Antibody edits at the strand and helix surface of a Pseudomonas heme-binding protein

The surface this antibody covers is made of a strand, the short loop that follows it, and a helix near the end of the chain, with a little of another helix at its edge. It mixes hydrophobic side chains with hydroxyl groups and charges. The target is a GlcG/HbpS family heme-binding protein from Pseudomonas, and the binder is an antibody Fv. Every structure and outcome here is computed, and none comes from a measurement.

Target sequence: MILTQSCLTLDLARHCLNATLQKASELNVRVSIAIVDVGGNLIHMAHMDGAPLQSRDIALNKALTAVGFGISTSQWQSRLERCSTAVQRGLPAQPTIALFGGGEPFRLTSQVIGAIGVSGASEAIDCECALAAIARATELLDLEQ

Starting design: VH: QVQLQESGPGLVKPSETLSLTCTVSGFSDKYVDDHWVRQAPGKGLEWLGVINRQGDTNYNTPFTSRLTISVDTSKNQFSLKLSSVTAADTAVYYCARQHRTAIKHWGQGTLVTVSS VL: EIVLTQSPDFQSVTPKEKVTITCRASQSVLFYLHWYQQKPDQSPKLLIKHATTLHSGIPSRFSGSGSGTDFTLTINSLEAEDAATYYCQQDNDFPWTFGQGTKLEIK

Modelled complex:
Amino acid sequence: MILTQSCLTLDLARHCLNATLQKASELNVRVSIAIVDVGGNLIHMAHMDGAPLQSRDIALNKALTAVGFGISTSQWQSRLERCSTAVQRGLPAQPTIALFGGGEPFRLTSQVIGAIGVSGASEAIDCECALAAIARATELLDLEQ
Amino acid sequence: QVQLQESGPGLVKPSETLSLTCTVSGFSDKYVDDHWVRQAPGKGLEWLGVINRQGDTNYNTPFTSRLTISVDTSKNQFSLKLSSVTAADTAVYYCARQHRTAIKHWGQGTLVTVSS
Amino acid sequence: EIVLTQSPDFQSVTPKEKVTITCRASQSVLFYLHWYQQKPDQSPKLLIKHATTLHSGIPSRFSGSGSGTDFTLTINSLEAEDAATYYCQQDNDFPWTFGQGTKLEIK
Repeated sequence: MILTQSCLTLDLARHCLNATLQKASELNVRVSIAIVDVGGNLIHMAHMDGAPLQSRDIALNKALTAVGFGISTSQWQSRLERCSTAVQRGLPAQPTIALFGGGEPFRLTSQVIGAIGVSGASEAIDCECALAAIARATELLDLEQ
Repeated sequence: QVQLQESGPGLVKPSETLSLTCTVSGFSDKYVDDHWVRQAPGKGLEWLGVINRQGDTNYNTPFTSRLTISVDTSKNQFSLKLSSVTAADTAVYYCARQHRTAIKHWGQGTLVTVSS
Repeated sequence: EIVLTQSPDFQSVTPKEKVTITCRASQSVLFYLHWYQQKPDQSPKLLIKHATTLHSGIPSRFSGSGSGTDFTLTINSLEAEDAATYYCQQDNDFPWTFGQGTKLEIK
């Protein structure tokens, strides 16, 4: 049996990354941004001048975590509280996992089509920047016929 | 223009199965999820469940044992079956279509009364 | 299950006034919150999607704000046709849920 999946395109990713850069500038922060497709392949990224070096990998890990689990990485604080101690300790230790805010899946109906990750500021600010991309994607996806 | 129309019996006896079909016309995009929502007289909206184009469903918790939602994409229809009904299931039943990002289209609703 | 609590349940309002309706979620729904208008004997109609985005064809007097757990629907200059019941709805996590509704009437 064959699975067909919709994927975020580079063109949509460019619009979303620009929205995130604009939000970061409005908030006067320097961040790294990573956008991945449904398979977790990096399709677009930016590292703002002066953003912390480590933010590159953290932004990618937030994007991979968001696309992989299909939920905002900001939800993991409360979700981990409902998990066993083994999961609470083990899941954050896995490579490519970031269980704190700044990662958001792009959704089209019930499908996750990709994700964005933002890192470099406070968790709350990273979330605001990522949500700017989601808002832009929602607008553009609604315009397509 | 896009239209959703509920059809089915308006009167159902207690303990029997409520069965409704929603027919969608004037719509050509494949990025949809289809929902059933009900509203008891004088009450608010209650989400019942959703089905995607692949037939995957998610049901509201109180209905998981009684509710079946199905889809026929070739007829652009989706259906509701609610078994073992009681007077508490009397409501206006709406079909609704989520298009891409939000529920944008609603049927006009059909009152189903559960009475002996 | 995410509970959405609207406030107020009912409001009688003079035309041209500014009206605000709030929706509080029991846990964060990010911006996955939508607003619907339902006039008497009619089906619901989408007003605002994703907390702040005005749906196509909706008058600009409607606006939405908020994220996370606290959301507001604003009608900046109420018109007579805005008398209706307003619902918030979240689609962040299953099951989808609606607020209990806010009924607006014209004085």

Binder residues are marked HC for the heavy chain or LC for the light chain, and unmarked residues belong to the target. Numbering runs sequentially along each chain, with no antibody scheme applied.

At the start, the heavy chain covers Leu108, Thr109 and Ser110 and reaches the helix around Asp142. The light chain lies along that helix, meets Arg107 on the strand and extends to Gln75. Each mutant is made from the baseline, meaning the best design so far, and is compared with it.

HC V32Q, in CDR-H1, ranks about level with the baseline. The valine only grazes Thr109, and the longer, polar glutamine does no more. Elsewhere, LC Lys49 settles against Asp142, while LC Asp93 loses its salt bridge to Arg79. The edit is not kept.

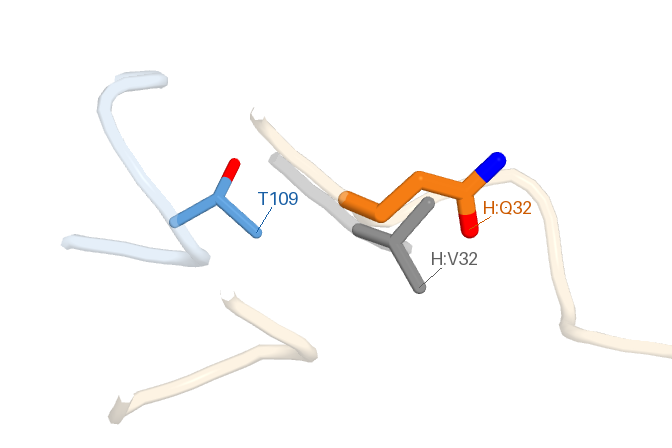
HC V32Q beside Thr109, with the old side chain in gray, the new one in orange and the target in blue. In every panel, a dashed line is a polar contact in that particular model; the text follows the consensus of the predictions, so the two can differ.

LC Y32E, in CDR-L1, gives a far poorer predicted binder. The tyrosine rests against Arg107, a common pairing of an aromatic ring with a flat, positive group. Glutamate could in principle form a salt bridge there, but it merely brushes Thr138. The backbone hydrogen bond from LC Asp91 to Arg107 also goes, and new packing of LC Lys49 against Asp142 does not compensate. The tyrosine stays.

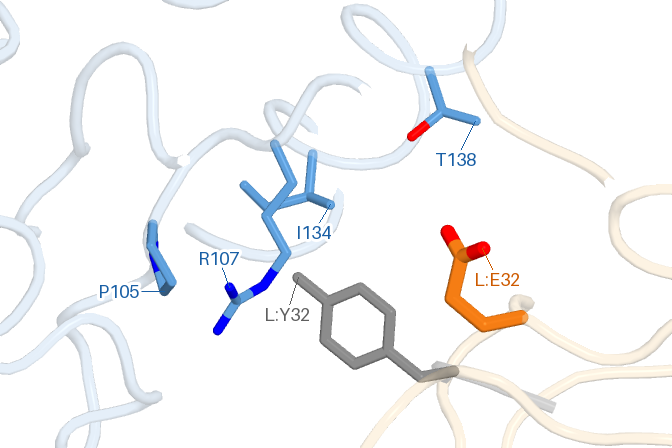
LC Y32E with target residues Pro105, Arg107, Ile134 and Thr138.

With HC D33M, in CDR-H1, the ranking hardly moves. The aspartate hydrogen bonds to both the side chain and the backbone of Ser110, and methionine gives up those bonds to lie against Thr109. HC Gln98 picks up a hydrogen bond to Ser110, while LC Asp91 loses its backbone bond to Arg107. The gains and losses appear to cancel, and the baseline is unchanged.

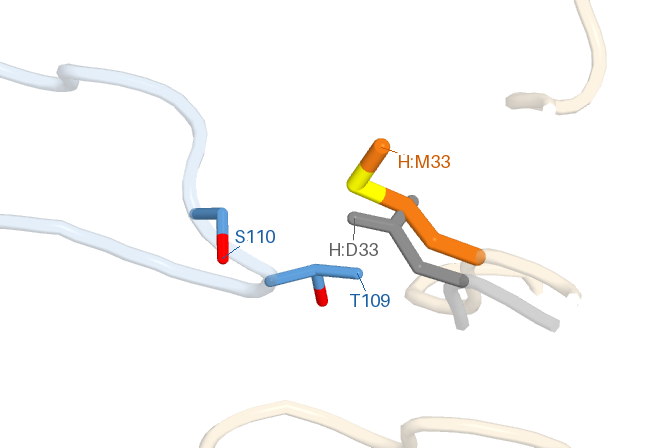
HC D33M next to target residues Thr109 and Ser110.

HC R100G, in CDR-H3, is predicted to destabilize the complex greatly. The arginine lies against Leu108 and Glu144, forms a salt bridge with the latter and hydrogen bonds to the backbone of Leu141. Glycine retains only the bond between its own backbone and that of Thr109. The salt bridge from LC Asp93 to Arg79 also disappears, but HC V32Q loses that without harm, so the missing side chain is the likelier cause. The edit is dropped.

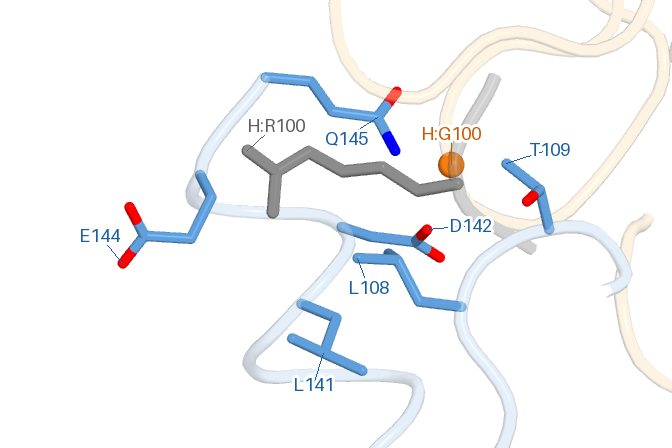
HC R100G among target residues Leu108, Thr109, Leu141 and Glu144.

The modelled interface improves with HC D33E. Glutamate keeps the aspartate's hydrogen bonds to Ser110, adds one to Thr109 and fits against both residues. Its extra methylene seems to let it combine the polar bonding of aspartate with the packing of methionine. Although LC Asp93 again lets go of Arg79, this mutant becomes the baseline.

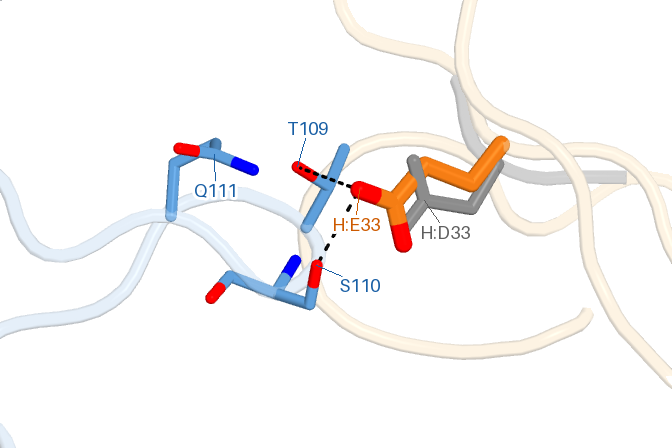
HC D33E beside target residues Thr109, Ser110 and Gln111.

On this new background, HC R100M ranks worse. Methionine preserves the packing against Leu108 and the backbone bond to Thr109, but loses the arginine's contact with Glu144 and its hydrogen bond to the Leu141 backbone. It apparently stands in for the hydrocarbon stem of arginine without replacing the polar tip, and it is not carried forward.

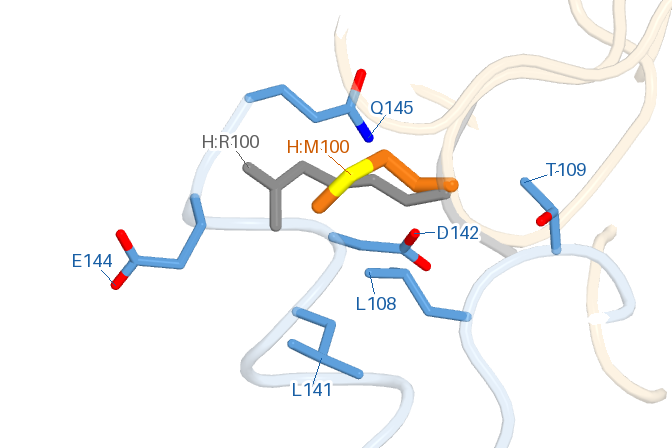
HC R100M with target residues Leu108, Thr109, Leu141 and Glu144.

The HC R100E mutant is a much poorer predicted binder and is set aside. Its placement on the target is too uncertain for new contacts to be described. One plausible reason is repulsion, since the edit puts a negative charge where arginine sits near Asp142 and Glu144.

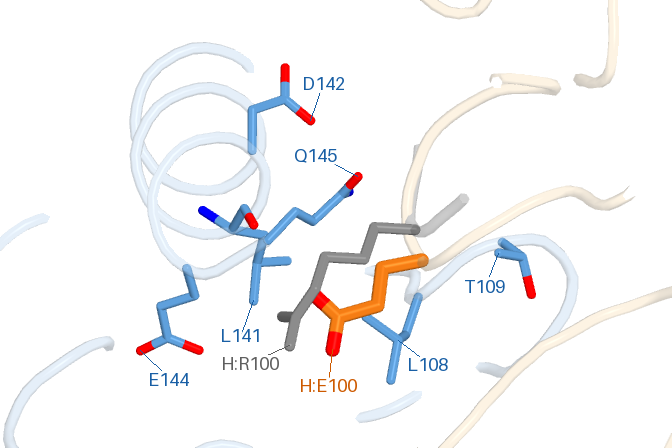
HC R100E and target residues Leu108, Leu141, Asp142 and Glu144.

LC L30T, in CDR-L1, leaves predicted binding much as it was. The leucine skims Ser72, Ser74, Gln75 and Glu104, and the smaller threonine skims all of these but Gln75. On the other chain, HC Phe27 gains contact with Gln145. Neither side chain at LC position 30 seems to contribute much, and the baseline keeps its leucine.

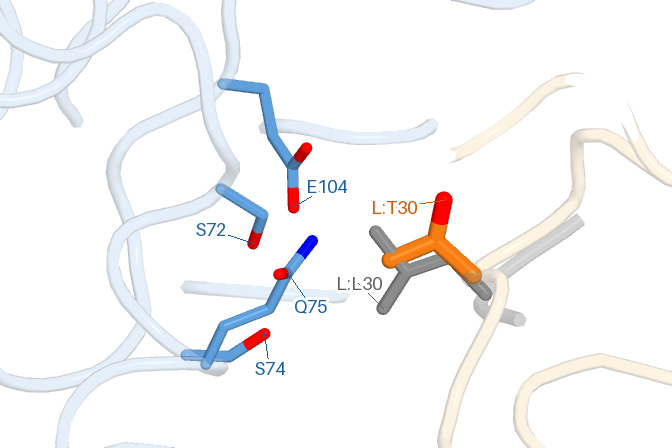
LC L30T near target residues Ser72, Ser74, Gln75 and Glu104.

HC R100G, now combined with HC Glu33, ranks far worse than the baseline. This time the model yields no reliable arrangement of the complex. Glycine has no side chain to offer Leu108, Leu141 or Glu144, and the added contacts at Thr109 and Ser110 evidently cannot cover for that. The arginine remains.

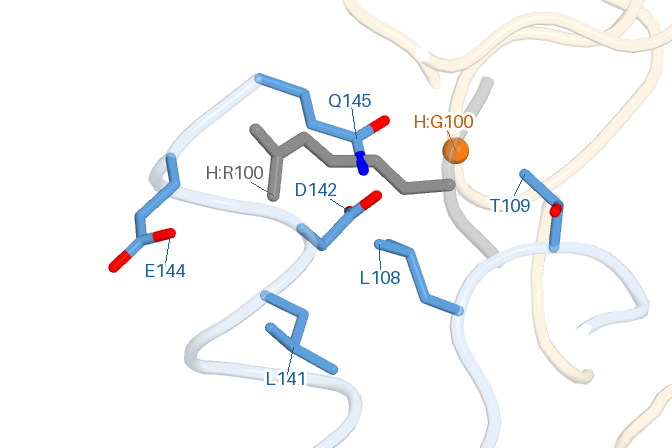
HC R100G shown with target residues Leu108, Thr109, Leu141 and Glu144.

With HC R100H, the modelled interface deteriorates sharply. Histidine keeps the packing against Leu108 and the hydrogen bonds to the backbones of Thr109 and Leu141, and it trades contact with Glu144 for packing against Leu141. These contacts do not explain why it fares worse than methionine. A short, rigid and mostly uncharged ring may simply suit the site less than a long, flexible chain. The edit is discarded.

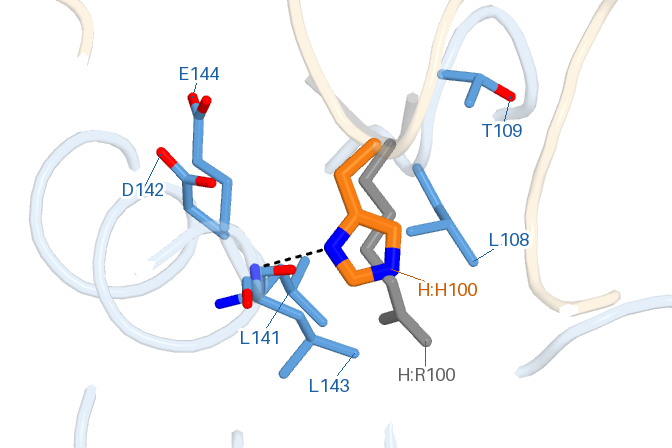
HC R100H among target residues Leu108, Thr109, Leu141 and Glu144.

LC L33V, in CDR-L1, makes no appreciable difference to the ranking. Neither leucine nor valine holds a lasting contact with the target, so this exchange of hydrophobic side chains appears to leave the interface alone. The baseline stands.

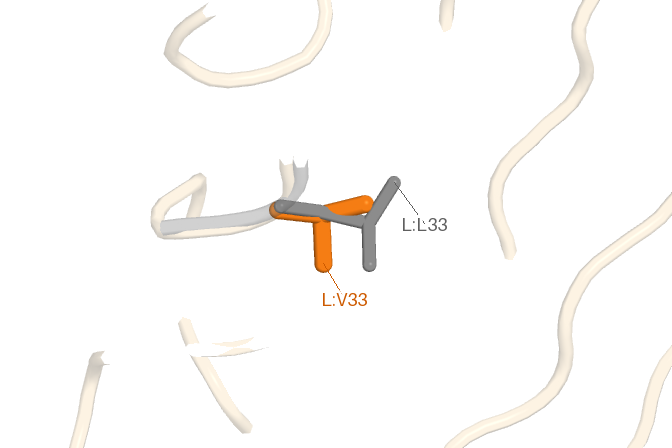
LC L33V, with no target residue near enough to be drawn.

LC Y32E, made on the baseline carrying HC Glu33, is predicted to destabilize the complex. The ring's contact with Arg107 is lost, and the glutamate only grazes Ile134 and Thr138. HC Arg100 also stops packing against Glu144. On both backgrounds, an opposite charge seems a poor substitute for aromatic packing against Arg107, and the tyrosine is retained.

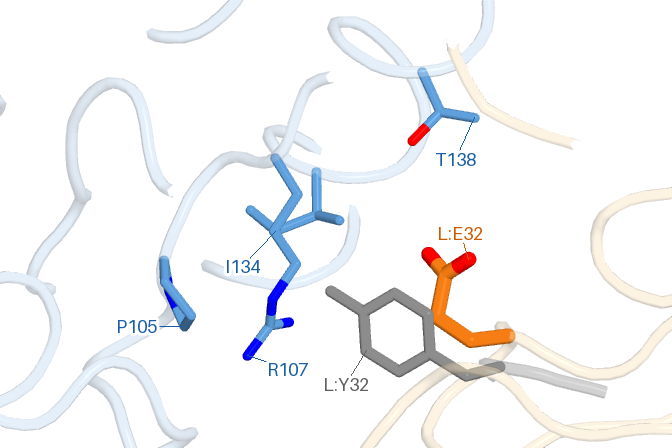
LC Y32E beside target residues Pro105, Arg107, Ile134 and Thr138.

LC N92Y, in CDR-L3, produces a better predicted binder. The asparagine hydrogen bonds to Gln75. Tyrosine does so too, while also resting against that residue and making a backbone hydrogen bond to Arg107. In addition, LC Phe31 extends its packing along the helix to Thr138. The larger side chain probably fills this edge of the interface more fully, and the mutant becomes the baseline.

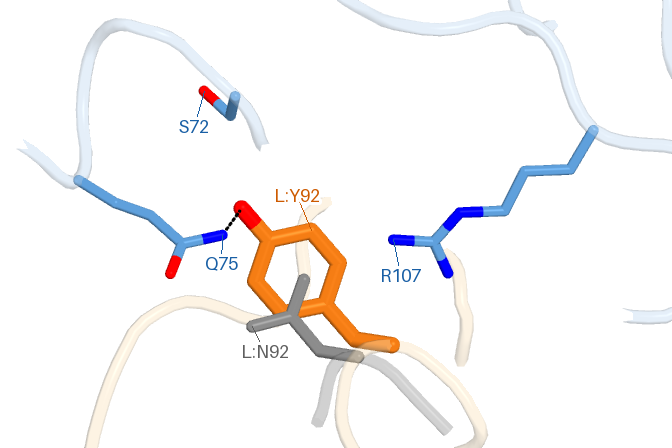
LC N92Y with target residues Ser72, Gln75 and Arg107.

LC Y92M ranks about the same as that baseline. Methionine loses the hydrogen bond to Gln75 but still lies against it, and the backbone bond to Arg107 persists. This suggests that the advantage over asparagine comes from the contacts that tyrosine and methionine share, with the hydrogen bond to Gln75 mattering less. The baseline keeps LC Tyr92.

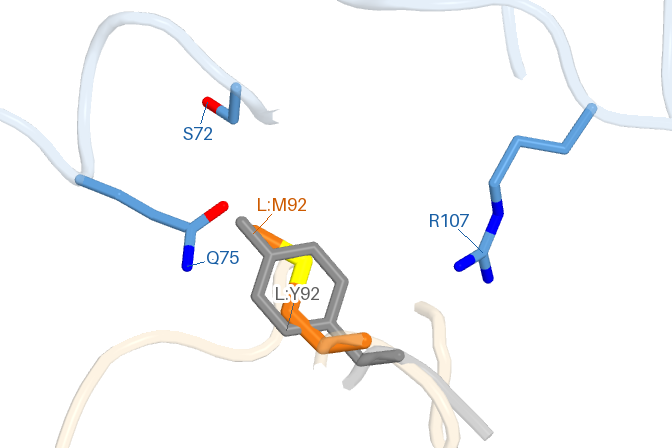
LC Y92M next to target residues Ser72, Gln75 and Arg107.

HC Q98L, in CDR-H3, is predicted to stabilize the complex. The glutamine makes only glancing contact with Thr109 and Ser110, whereas leucine sits against Thr109. Threonine carries a methyl group as well as a hydroxyl, so a nonpolar neighbour may complement the hydrogen bond that HC Glu33 already supplies. The edit is kept.

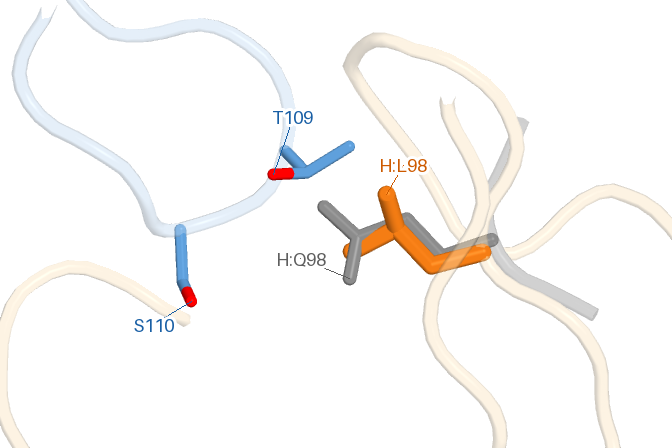
HC Q98L beside target residues Thr109 and Ser110.

The best design overall carries HC D33E, HC Q98L and LC N92Y. It ranks far better than the starting design, and its interface is predicted with confidence.

Final design: VH: QVQLQESGPGLVKPSETLSLTCTVSGFSDKYVEDHWVRQAPGKGLEWLGVINRQGDTNYNTPFTSRLTISVDTSKNQFSLKLSSVTAADTAVYYCARLHRTAIKHWGQGTLVTVSS VL: EIVLTQSPDFQSVTPKEKVTITCRASQSVLFYLHWYQQKPDQSPKLLIKHATTLHSGIPSRFSGSGSGTDFTLTINSLEAEDAATYYCQQDYDFPWTFGQGTKLEIK

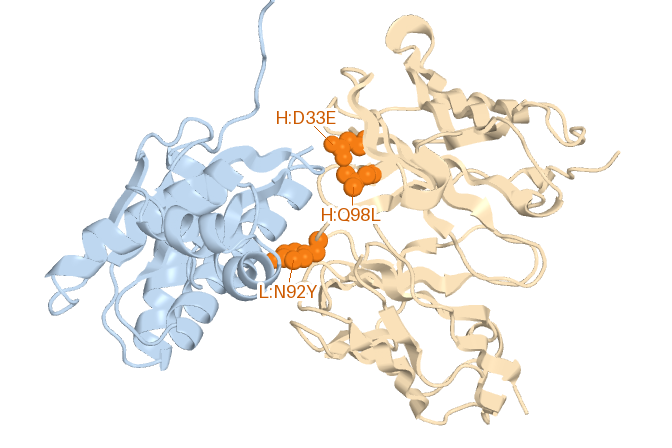
The whole final complex, with the target in pale blue, the binder in pale orange and the side chains of HC Glu33, HC Leu98 and LC Tyr92 as orange spheres.

The predictions favor a binder that gives the target's loop both hydrogen bonds and packing. HC Glu33 has the reach to bond with Thr109 and Ser110, HC Leu98 adds nonpolar contact with Thr109, and HC Tyr31 covers the adjacent Leu108. At HC position 100 they favor arginine over every alternative tried, probably because its long stem and positive tip span the distance from Leu108 to the backbone of Leu141 in acidic surroundings.

Along the helix, the favored design sets the aromatic LC Phe31 against Leu131, Ile134, Ala135 and Thr138, with LC His50 and HC Thr101 also meeting Thr138. Asp142 takes salt bridges from HC Lys104 and LC Lys49 and a hydrogen bond from HC Thr101. These positions and HC Tyr31 are never edited, so their roles rest on the modelled contacts alone. Elsewhere on the light chain, the predictions favor the ring of LC Tyr32 against Arg107, and a side chain at LC position 92 large enough to lie against Gln75, whether tyrosine or methionine.

The edits to avoid are those that shorten, neutralize or reverse the charge of HC Arg100, or exchange the ring of LC Tyr32 for an acid. At HC position 32 and LC positions 30 and 33, which have little or no contact with the target, the substitutions tried leave predicted binding essentially unchanged.